# Shaping a minibinder, side chain by side chain

The starting design is a helical minibinder of 92 residues, and it has no reliably predicted position on its target, a nucleotide modification associated domain-containing protein. Every structure and outcome here is a computed prediction, untested by experiment.

Target sequence: MTKIQKHLDICEQLTLMYINKNADYGDSFGDTFNKLGMISAVTRITDKTNRLQSLCVNQQKVKDESIKDTLMDLANYAIMTLIELDSVEE

Starting design: MTLDELLDALQDIQRAIVEEAAERGLDPYPGDLAIFDRIVDAVRRQAAEAPSEAEGREIVRAFLSLVADQLQENGPPEERREEVDALRRELA

Modelled complex:
Amino acid sequence: MTKIQKHLDICEQLTLMYINKNADYGDSFGDTFNKLGMISAVTRITDKTNRLQSLCVNQQKVKDESIKDTLMDLANYAIMTLIELDSVEE
Amino acid sequence: MTLDELLDALQDIQRAIVEEAAERGLDPYPGDLAIFDRIVDAVRRQAAEAPSEAEGREIVRAFLSLVADQLQENGPPEERREEVDALRRELA
Repeated sequence: MTKIQKHLDICEQLTLMYINKNADYGDSFGDTFNKLGMISAVTRITDKTNRLQSLCVNQQKVKDESIKDTLMDLANYAIMTLIELDSVEE
Repeated sequence: MTLDELLDALQDIQRAIVEEAAERGLDPYPGDLAIFDRIVDAVRRQAAEAPSEAEGREIVRAFLSLVADQLQENGPPEERREEVDALRRELA
């Protein structure tokens, strides 16, 4: 499988995660973004980057979250932020 | 409690979480406290600049809810999640 195809497959997984979270929780990201703006996005992204730092320096202490899961959350927060920024331009 | 006092209390909860992690031999996130404090300061300014007291309260309520959700996902001690939820009830 090419890296292009792997990239597409990961993007599809990110979309499925987004759909599932909205079905479970509604558009809580959008609601928070409406009230806090970029502060909400930065707060969520910062939390995920901090967890990646912990996973890199203390792998034995954070056992319930994988690096892959953290990266998928981070990527989706970035995409969801772009979605909200496009809505403001409208 | 005032909105500033609620945000101060939230910063204390976050500091306690980081200190407890360090006591347990986990690497704390020193940059997390500095960055978190800057984020809280931005929330404080946004709430103070809100057109009304009700809008300022909604800004702080939204931020407390966001932090509570992150604590639920990250699995800190249950006591810390309960402390943030208590702050949210002060705004209810």

Each candidate makes substitutions in the binder that is the running best, initially the starting design.

## 1. Y29R+E73D

Problem: Binder Tyr29, in a loop, and Glu73, in helix 3, have no assignable partners. Would Y29R+E73D be preferred over the running best for engaging the target?

Solution: No, neither is predicted to bind better. The binder's position stays uncertain, and the starting design remains.

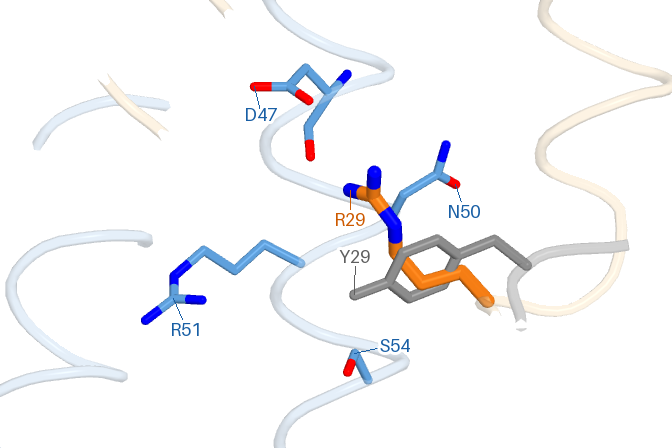
Y29R, with the old side chain gray, the new one orange, and target Asp47, Asn50, Arg51 and Ser54 blue. Each close-up shows one of several predicted models, with close polar atoms joined by dashes; the description keeps to bonds found in a majority of the models.

## 2. L26F+E58I

Problem: Binder Leu26, in a loop, and Glu58, in helix 3, also lack defined contacts. Does L26F+E58I make this a weaker binder?

Solution: Not weaker, just about equivalent in the prediction. The extra hydrophobic surface does not settle the binder's position and is dropped.

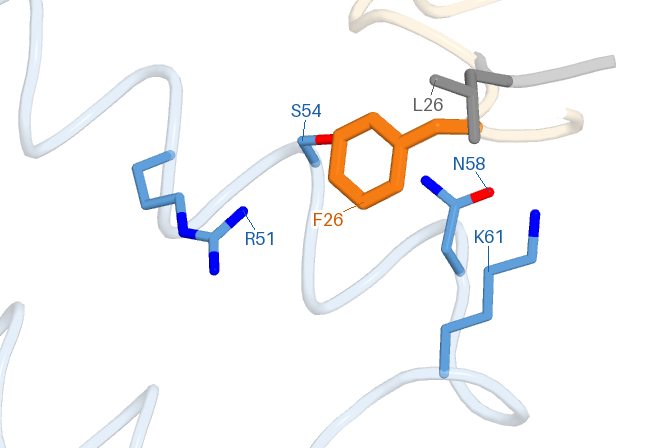
L26F with target Arg51, Ser54, Asn58 and Lys61.

## 3. Y29Q+D32S+I35L+F63V

Problem: What is Y29Q+D32S+I35L+F63V likely to do to binding? It alters two loop residues, Ile35 in helix 2 and Phe63 in helix 3 of the still unplaced binder.

Solution: Likely diminish it, the prediction says. Two aromatic rings are lost, but there are no dependable contacts to explain the result.

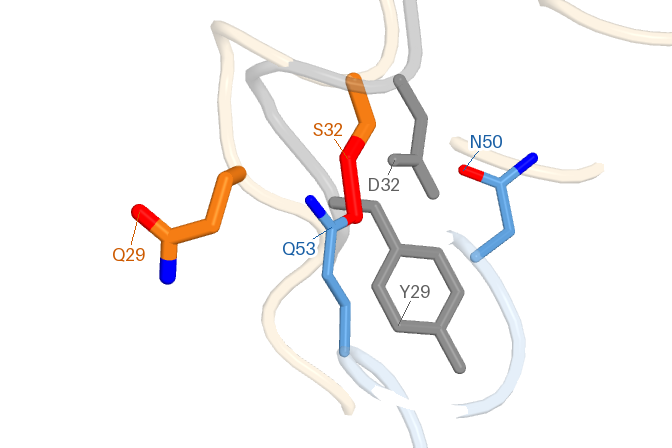
Y29Q+D32S with target Asn50 and Gln53, the old binder overlaid on the new pose.

## 4. L26D+Q46L+E58F+L66Q

Problem: If L26D+Q46L+E58F+L66Q were made, would binding suffer? These positions span the binder's loop and helices 2 and 3, all without established partners.

Solution: Yes, predicted binding would suffer. Neither version docks convincingly, so the cause stays open.

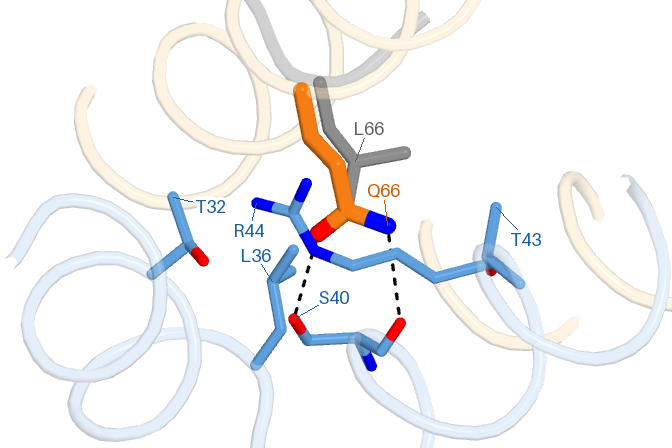
L66Q with target Thr32, Leu36, Ser40, Thr43 and Arg44.

## 5. I35P+Q46R

Problem: Binder Ile35 and Gln46 lie in helix 2, their contacts undefined. Would I35P+Q46R be preferred over the running best?

Solution: Yes, it is predicted to bind better, and both substitutions carry forward. The binder now takes a definite position. Its Arg46 hydrogen bonds to the backbone of target Leu36 and rests against target Ile39, while its Pro35 grazes target Thr46. Arginine's reach or proline's rigidity could be responsible.

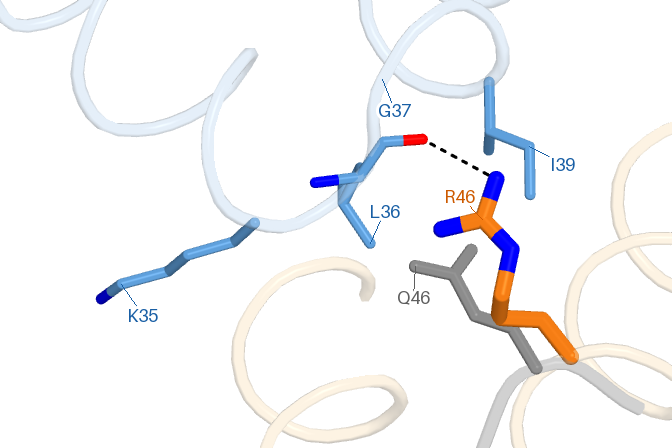
Q46R with target Lys35, Leu36, Gly37 and Ile39.

## 6. Q70L+P76V

Problem: Does Q70L+P76V weaken binding? Binder Gln70, in helix 3, hydrogen bonds to the backbone of target Thr43 and lies against target Asp47. Pro76, in a binder loop, has no lasting contact.

Solution: Predicted binding is stronger, in fact, making this the running best. Binder Leu70 keeps the contact with target Asp47 but loses the hydrogen bond, and binder Val76 finds no partner. Leucine may help by favoring the helix, though the contacts offer no clear explanation.

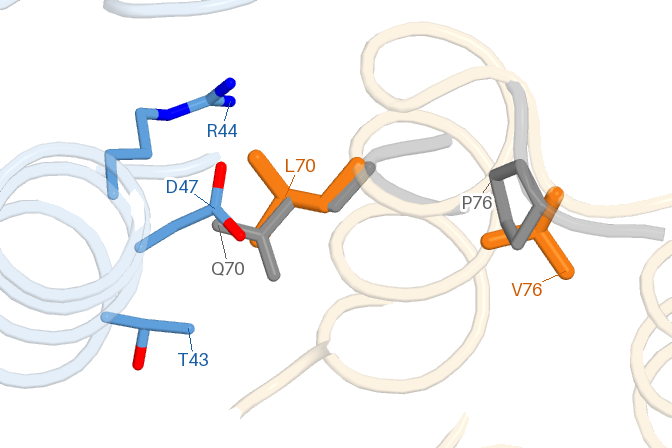
Q70L+P76V with target Thr43, Arg44 and Asp47.

## 7. R46V+L66P

Problem: What is R46V+L66P likely to do? Binder Arg46 bonds to the backbone of target Leu36, and binder Leu66, in helix 3, nestles among target Thr32, Ser40, Thr43 and Arg44.

Solution: Likely diminish binding sharply, by the prediction. The binder no longer has a definite position. Proline may disrupt helix 3, and valine cannot supply arginine's side-chain hydrogen bond.

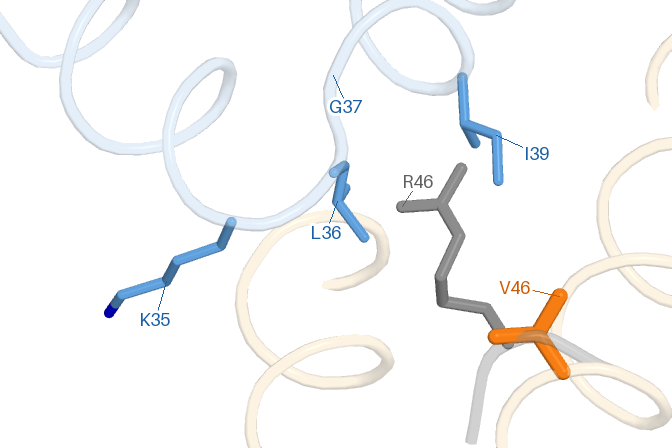
R46V overlaid on the earlier design's pose, with target Lys35, Leu36 and Ile39.

## 8. I39F+E73S

Problem: Would binding suffer with I39F+E73S? Binder Ile39, in helix 2, touches target Thr43. Binder Glu73 forms a salt bridge with target Lys48 and a hydrogen bond with target Tyr77, but sits near the target's like-charged Asp47 and Asp73.

Solution: Yes, modelled binding suffers. Binder Phe39 spreads over target Val42, Thr43 and Thr46, and binder Ser73 hydrogen bonds to target Lys48. The ring may fit awkwardly, or the lost salt bridge may outweigh the added contacts.

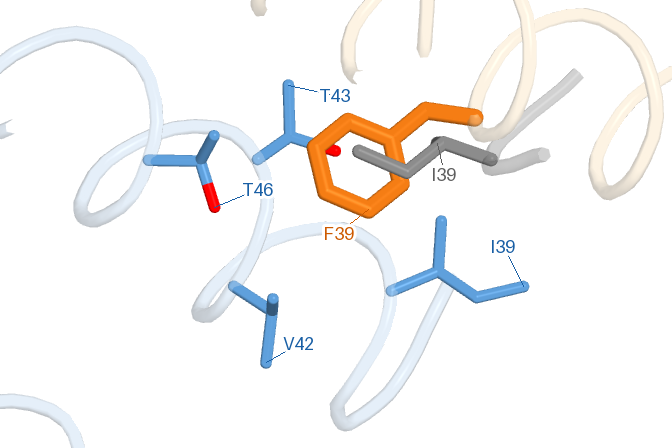
I39F with target Ile39, Val42, Thr43 and Thr46.

## 9. Y29R+P30Y+V43F+L70R

Problem: Would Y29R+P30Y+V43F+L70R engage the target better? Binder Tyr29 and Leu70 both touch target Asp47, the tyrosine with a hydrogen bond. Binder Pro30 brushes target Asn50, and binder Val43, in helix 2, meets target Ile39.

Solution: No, the running best is predicted to bind better. Binder Arg70 gains a salt bridge to target Asp47 and binder Phe43 reaches target Leu36, but binder Tyr30 has no partner. Binder Arg29 lands beside target Arg51, so repulsion may contribute.

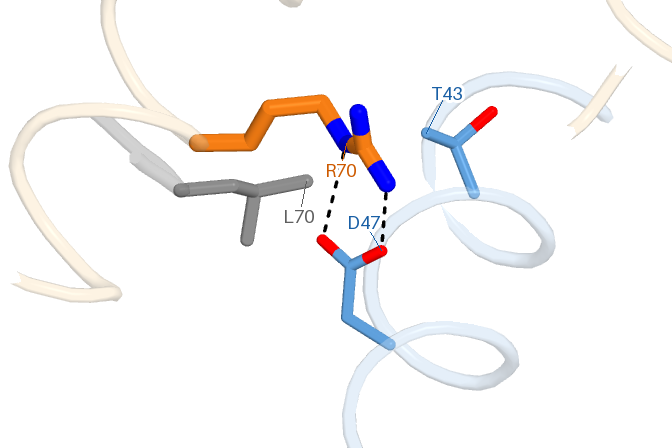
L70R with target Thr43 and Asp47.

## 10. A42E+L66H

Problem: Does A42E+L66H make a weaker binder? Binder Ala42, in helix 2, sits against target Ile39, while binder Leu66 occupies the patch around target Ser40 and Thr43.

Solution: Yes, a far weaker one, as modelled. Binder Glu42 still touches target Ile39, and binder His66 even adds a hydrogen bond to the backbone of target Ser40. Burying polar groups means stripping away their water, a cost that probably goes unpaid here.

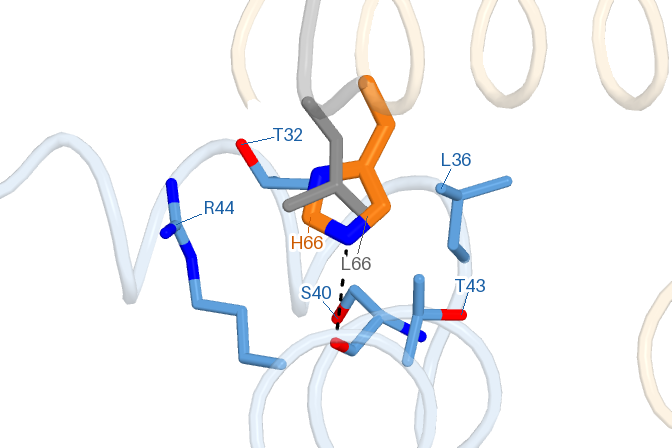
L66H with target Thr32, Leu36, Ser40, Thr43 and Arg44.

## 11. E58K+L66P

Problem: What should we expect from E58K+L66P? Binder Glu58 forms a salt bridge with target Lys35, two helical turns from where binder Leu66 meets target Ser40 and its neighbors.

Solution: A steep fall in predicted binding, with no dependable docking position. Charge reversal could repel target Lys35, and proline could distort the helix.

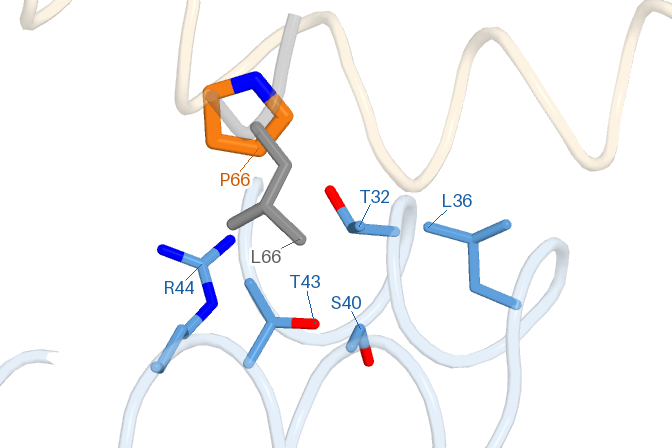
L66P overlaid on the earlier design's pose, with target Ser40, Thr43 and Arg44.

## 12. Q14M+G31I+I59V+A92Q

Problem: If Q14M+G31I+I59V+A92Q were made, would binding suffer? Binder Gln14 in helix 1, Gly31 in the loop and the terminal Ala92 make no consistent contact. Binder Ile59, in helix 3, skims target Leu36.

Solution: No, predicted binding would actually improve, and all four are kept. Binder Ile31 now lies against target Gln53 and Ser54, while binder Val59 stays marginal and the other two remain unengaged. New loop packing is a plausible cause, though it is not tested alone.

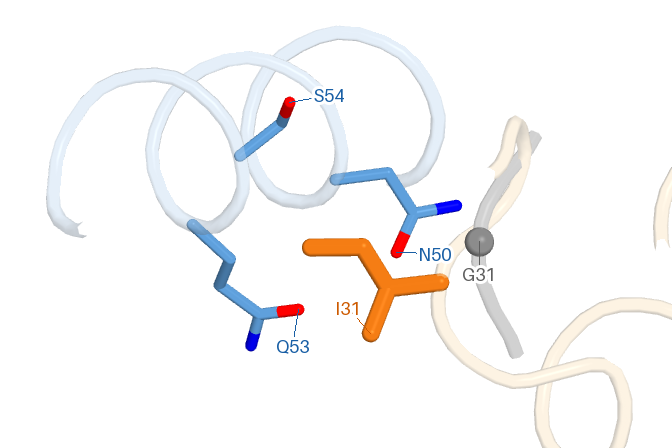
G31I with target Asn50, Gln53 and Ser54.

## 13. I31T+V43F

Problem: Would I31T+V43F be preferred over the running best? Binder Ile31 covers target Gln53 and Ser54, and binder Val43 touches target Ile39.

Solution: No, the prediction favors the running best. Binder Thr31 trades its packing for a backbone hydrogen bond to target Ser54. Binder Phe43 adds target Leu36, but binder Ala42 and Phe63 lose touch with target Ile39, suggesting that the ring crowds its neighbors.

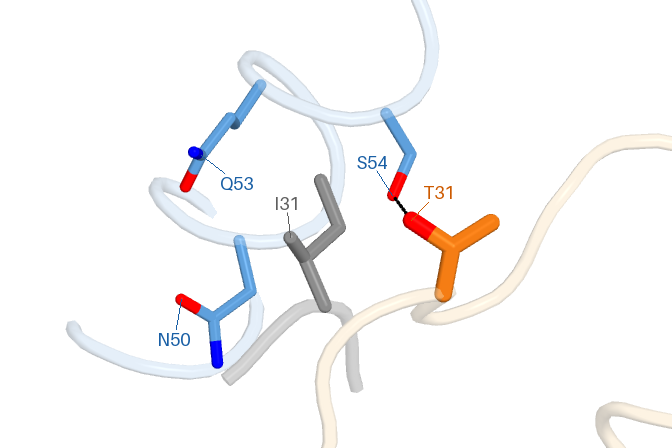
I31T with target Asn50, Gln53 and Ser54.

## 14. I39L+R46P

Problem: Does I39L+R46P weaken binding? Binder Ile39 rests on target Val42, Thr43 and Thr46. Binder Arg46 hydrogen bonds to the target backbone at Lys35 and Leu36, and leans on target Leu36 and Ile39.

Solution: Yes, computed binding is much weaker. Binder Leu39 misses target Thr46, and binder Pro46 only grazes target Ile39. Beyond losing the hydrogen bonds, proline may bend helix 2.

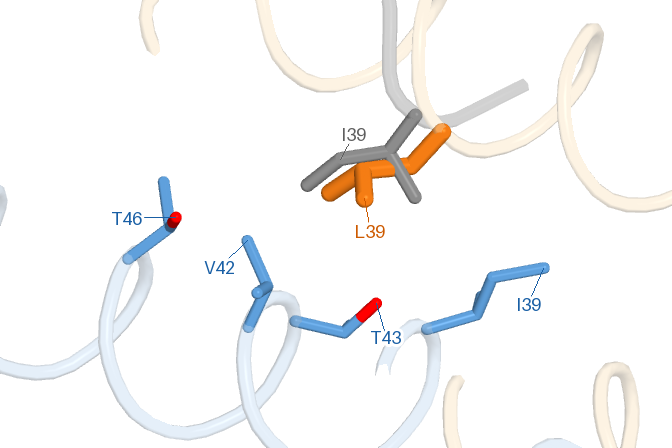
I39L with target Ile39, Val42, Thr43 and Thr46.

## 15. Y29D+I31V+R46E+N74D

Problem: What is Y29D+I31V+R46E+N74D likely to do? Binder Tyr29 and helix 3's Asn74 hydrogen bond to target Asp47, binder Ile31 covers target Gln53 and Ser54, and binder Arg46 holds the target backbone.

Solution: Likely little, by the prediction, so the running best stands. Those hydrogen bonds vanish, although binder Glu46 still touches target Ile39 and binder Val31 meets target Asn50. New contacts from binder Asp27 and Pro28 to target Ser54 and Asn58 may compensate.

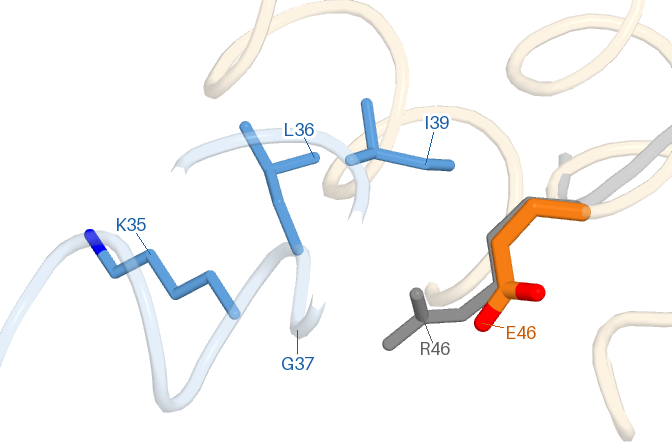
R46E with target Lys35, Leu36, Gly37 and Ile39.

## 16. R61I+L66N

Problem: Would binding suffer with R61I+L66N? In the binder's helix 3, Arg61 sits near the like-charged target Lys35, and Leu66 presses against target Ser40, Thr43 and Arg44.

Solution: Yes, predicted binding suffers badly. Binder Ile61 has no lasting contact, while binder Asn66 hydrogen bonds to target Arg44 and the backbone of target Ser40 but leaves target Thr43. Polar bonds again seem a poor exchange for leucine's nonpolar fit.

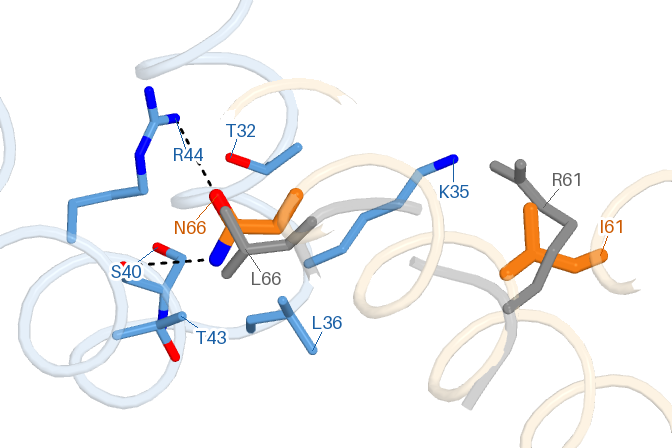
R61I+L66N with target Lys35, Ser40, Thr43 and Arg44.

## 17. P30I+R81P

Problem: Would P30I+R81P be preferred for engaging the target? Binder Pro30 touches target Asn50 from the loop, and binder Arg81, in helix 4, has no regular partner.

Solution: Yes, it is predicted to bind better and becomes the running best. Binder Ile30 still meets target Asn50, and binder Pro81 stays unengaged. Binder Asp27 gains a salt bridge to target Arg51, and binder Pro28 a backbone hydrogen bond to target Ser54, so the loop may have settled more favorably.

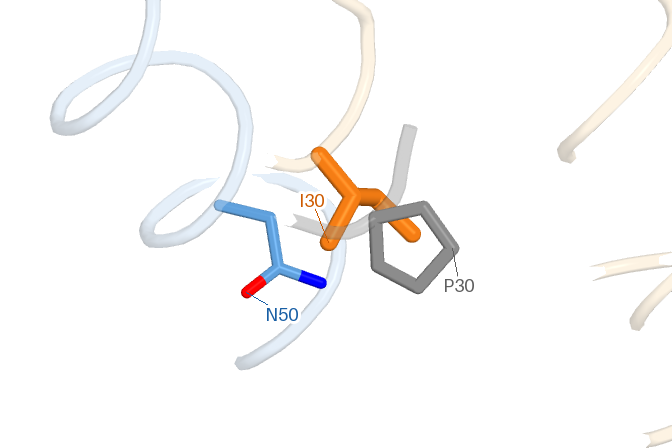
P30I with target Asn50.

## 18. E58D+F63M

Problem: Does E58D+F63M make a weaker binder? Binder Glu58 pairs with target Lys35, and binder Phe63 spans target Leu36, Ile39 and Thr43.

Solution: Yes, far weaker in the prediction. The shorter binder Asp58 scarcely reaches target Lys35, and binder Met63 retains only target Leu36. Lost reach and lost packing probably both matter.

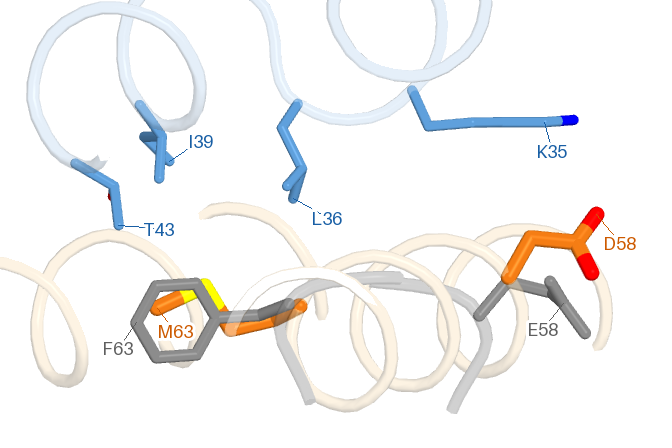
E58D+F63M with target Lys35, Leu36, Ile39 and Thr43.

## What this target wants

The overall best is candidate 17, carrying Q14M+P30I+G31I+I35P+Q46R+I59V+Q70L+P76V+R81P+A92Q. It has a confidently modelled interface and is predicted to bind far better than the start.

Final design: MTLDELLDALQDIMRAIVEEAAERGLDPYIIDLAPFDRIVDAVRRRAAEAPSEAEGREVVRAFLSLVADLLQENGVPEERPEEVDALRRELQ

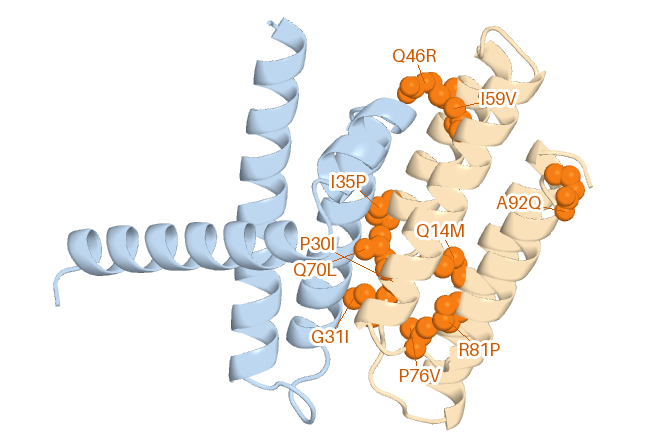
The final complex, with the target pale blue, the binder pale orange and side chains that differ from the start as orange spheres.

Substitutions always come in groups here, so preferences at single positions are inferences. The predictions favor a snug hydrophobic core, with binder Phe63 and Leu66 covering the target surface from Leu36 to Arg44. Beside them, binder Ile39 meets target Val42 and Thr46, and the small binder Ala42 and Val43 accommodate target Ile39. Aliphatic side chains also suit binder position 70, against target Asp47, and loop positions 30 and 31, along the target from Asn50 to Val57.

Around this core, they favor polar groups that reach a partner: binder Glu58 to target Lys35, and binder Asp27 to target Arg51. The hydrogen bonds from binder Tyr29, Arg46 and Asn74 look more negotiable.

The predictions disfavor polar residues at binder position 66, proline at 46 or 66, and bulky rings at 39 or 43, even when such changes add contacts.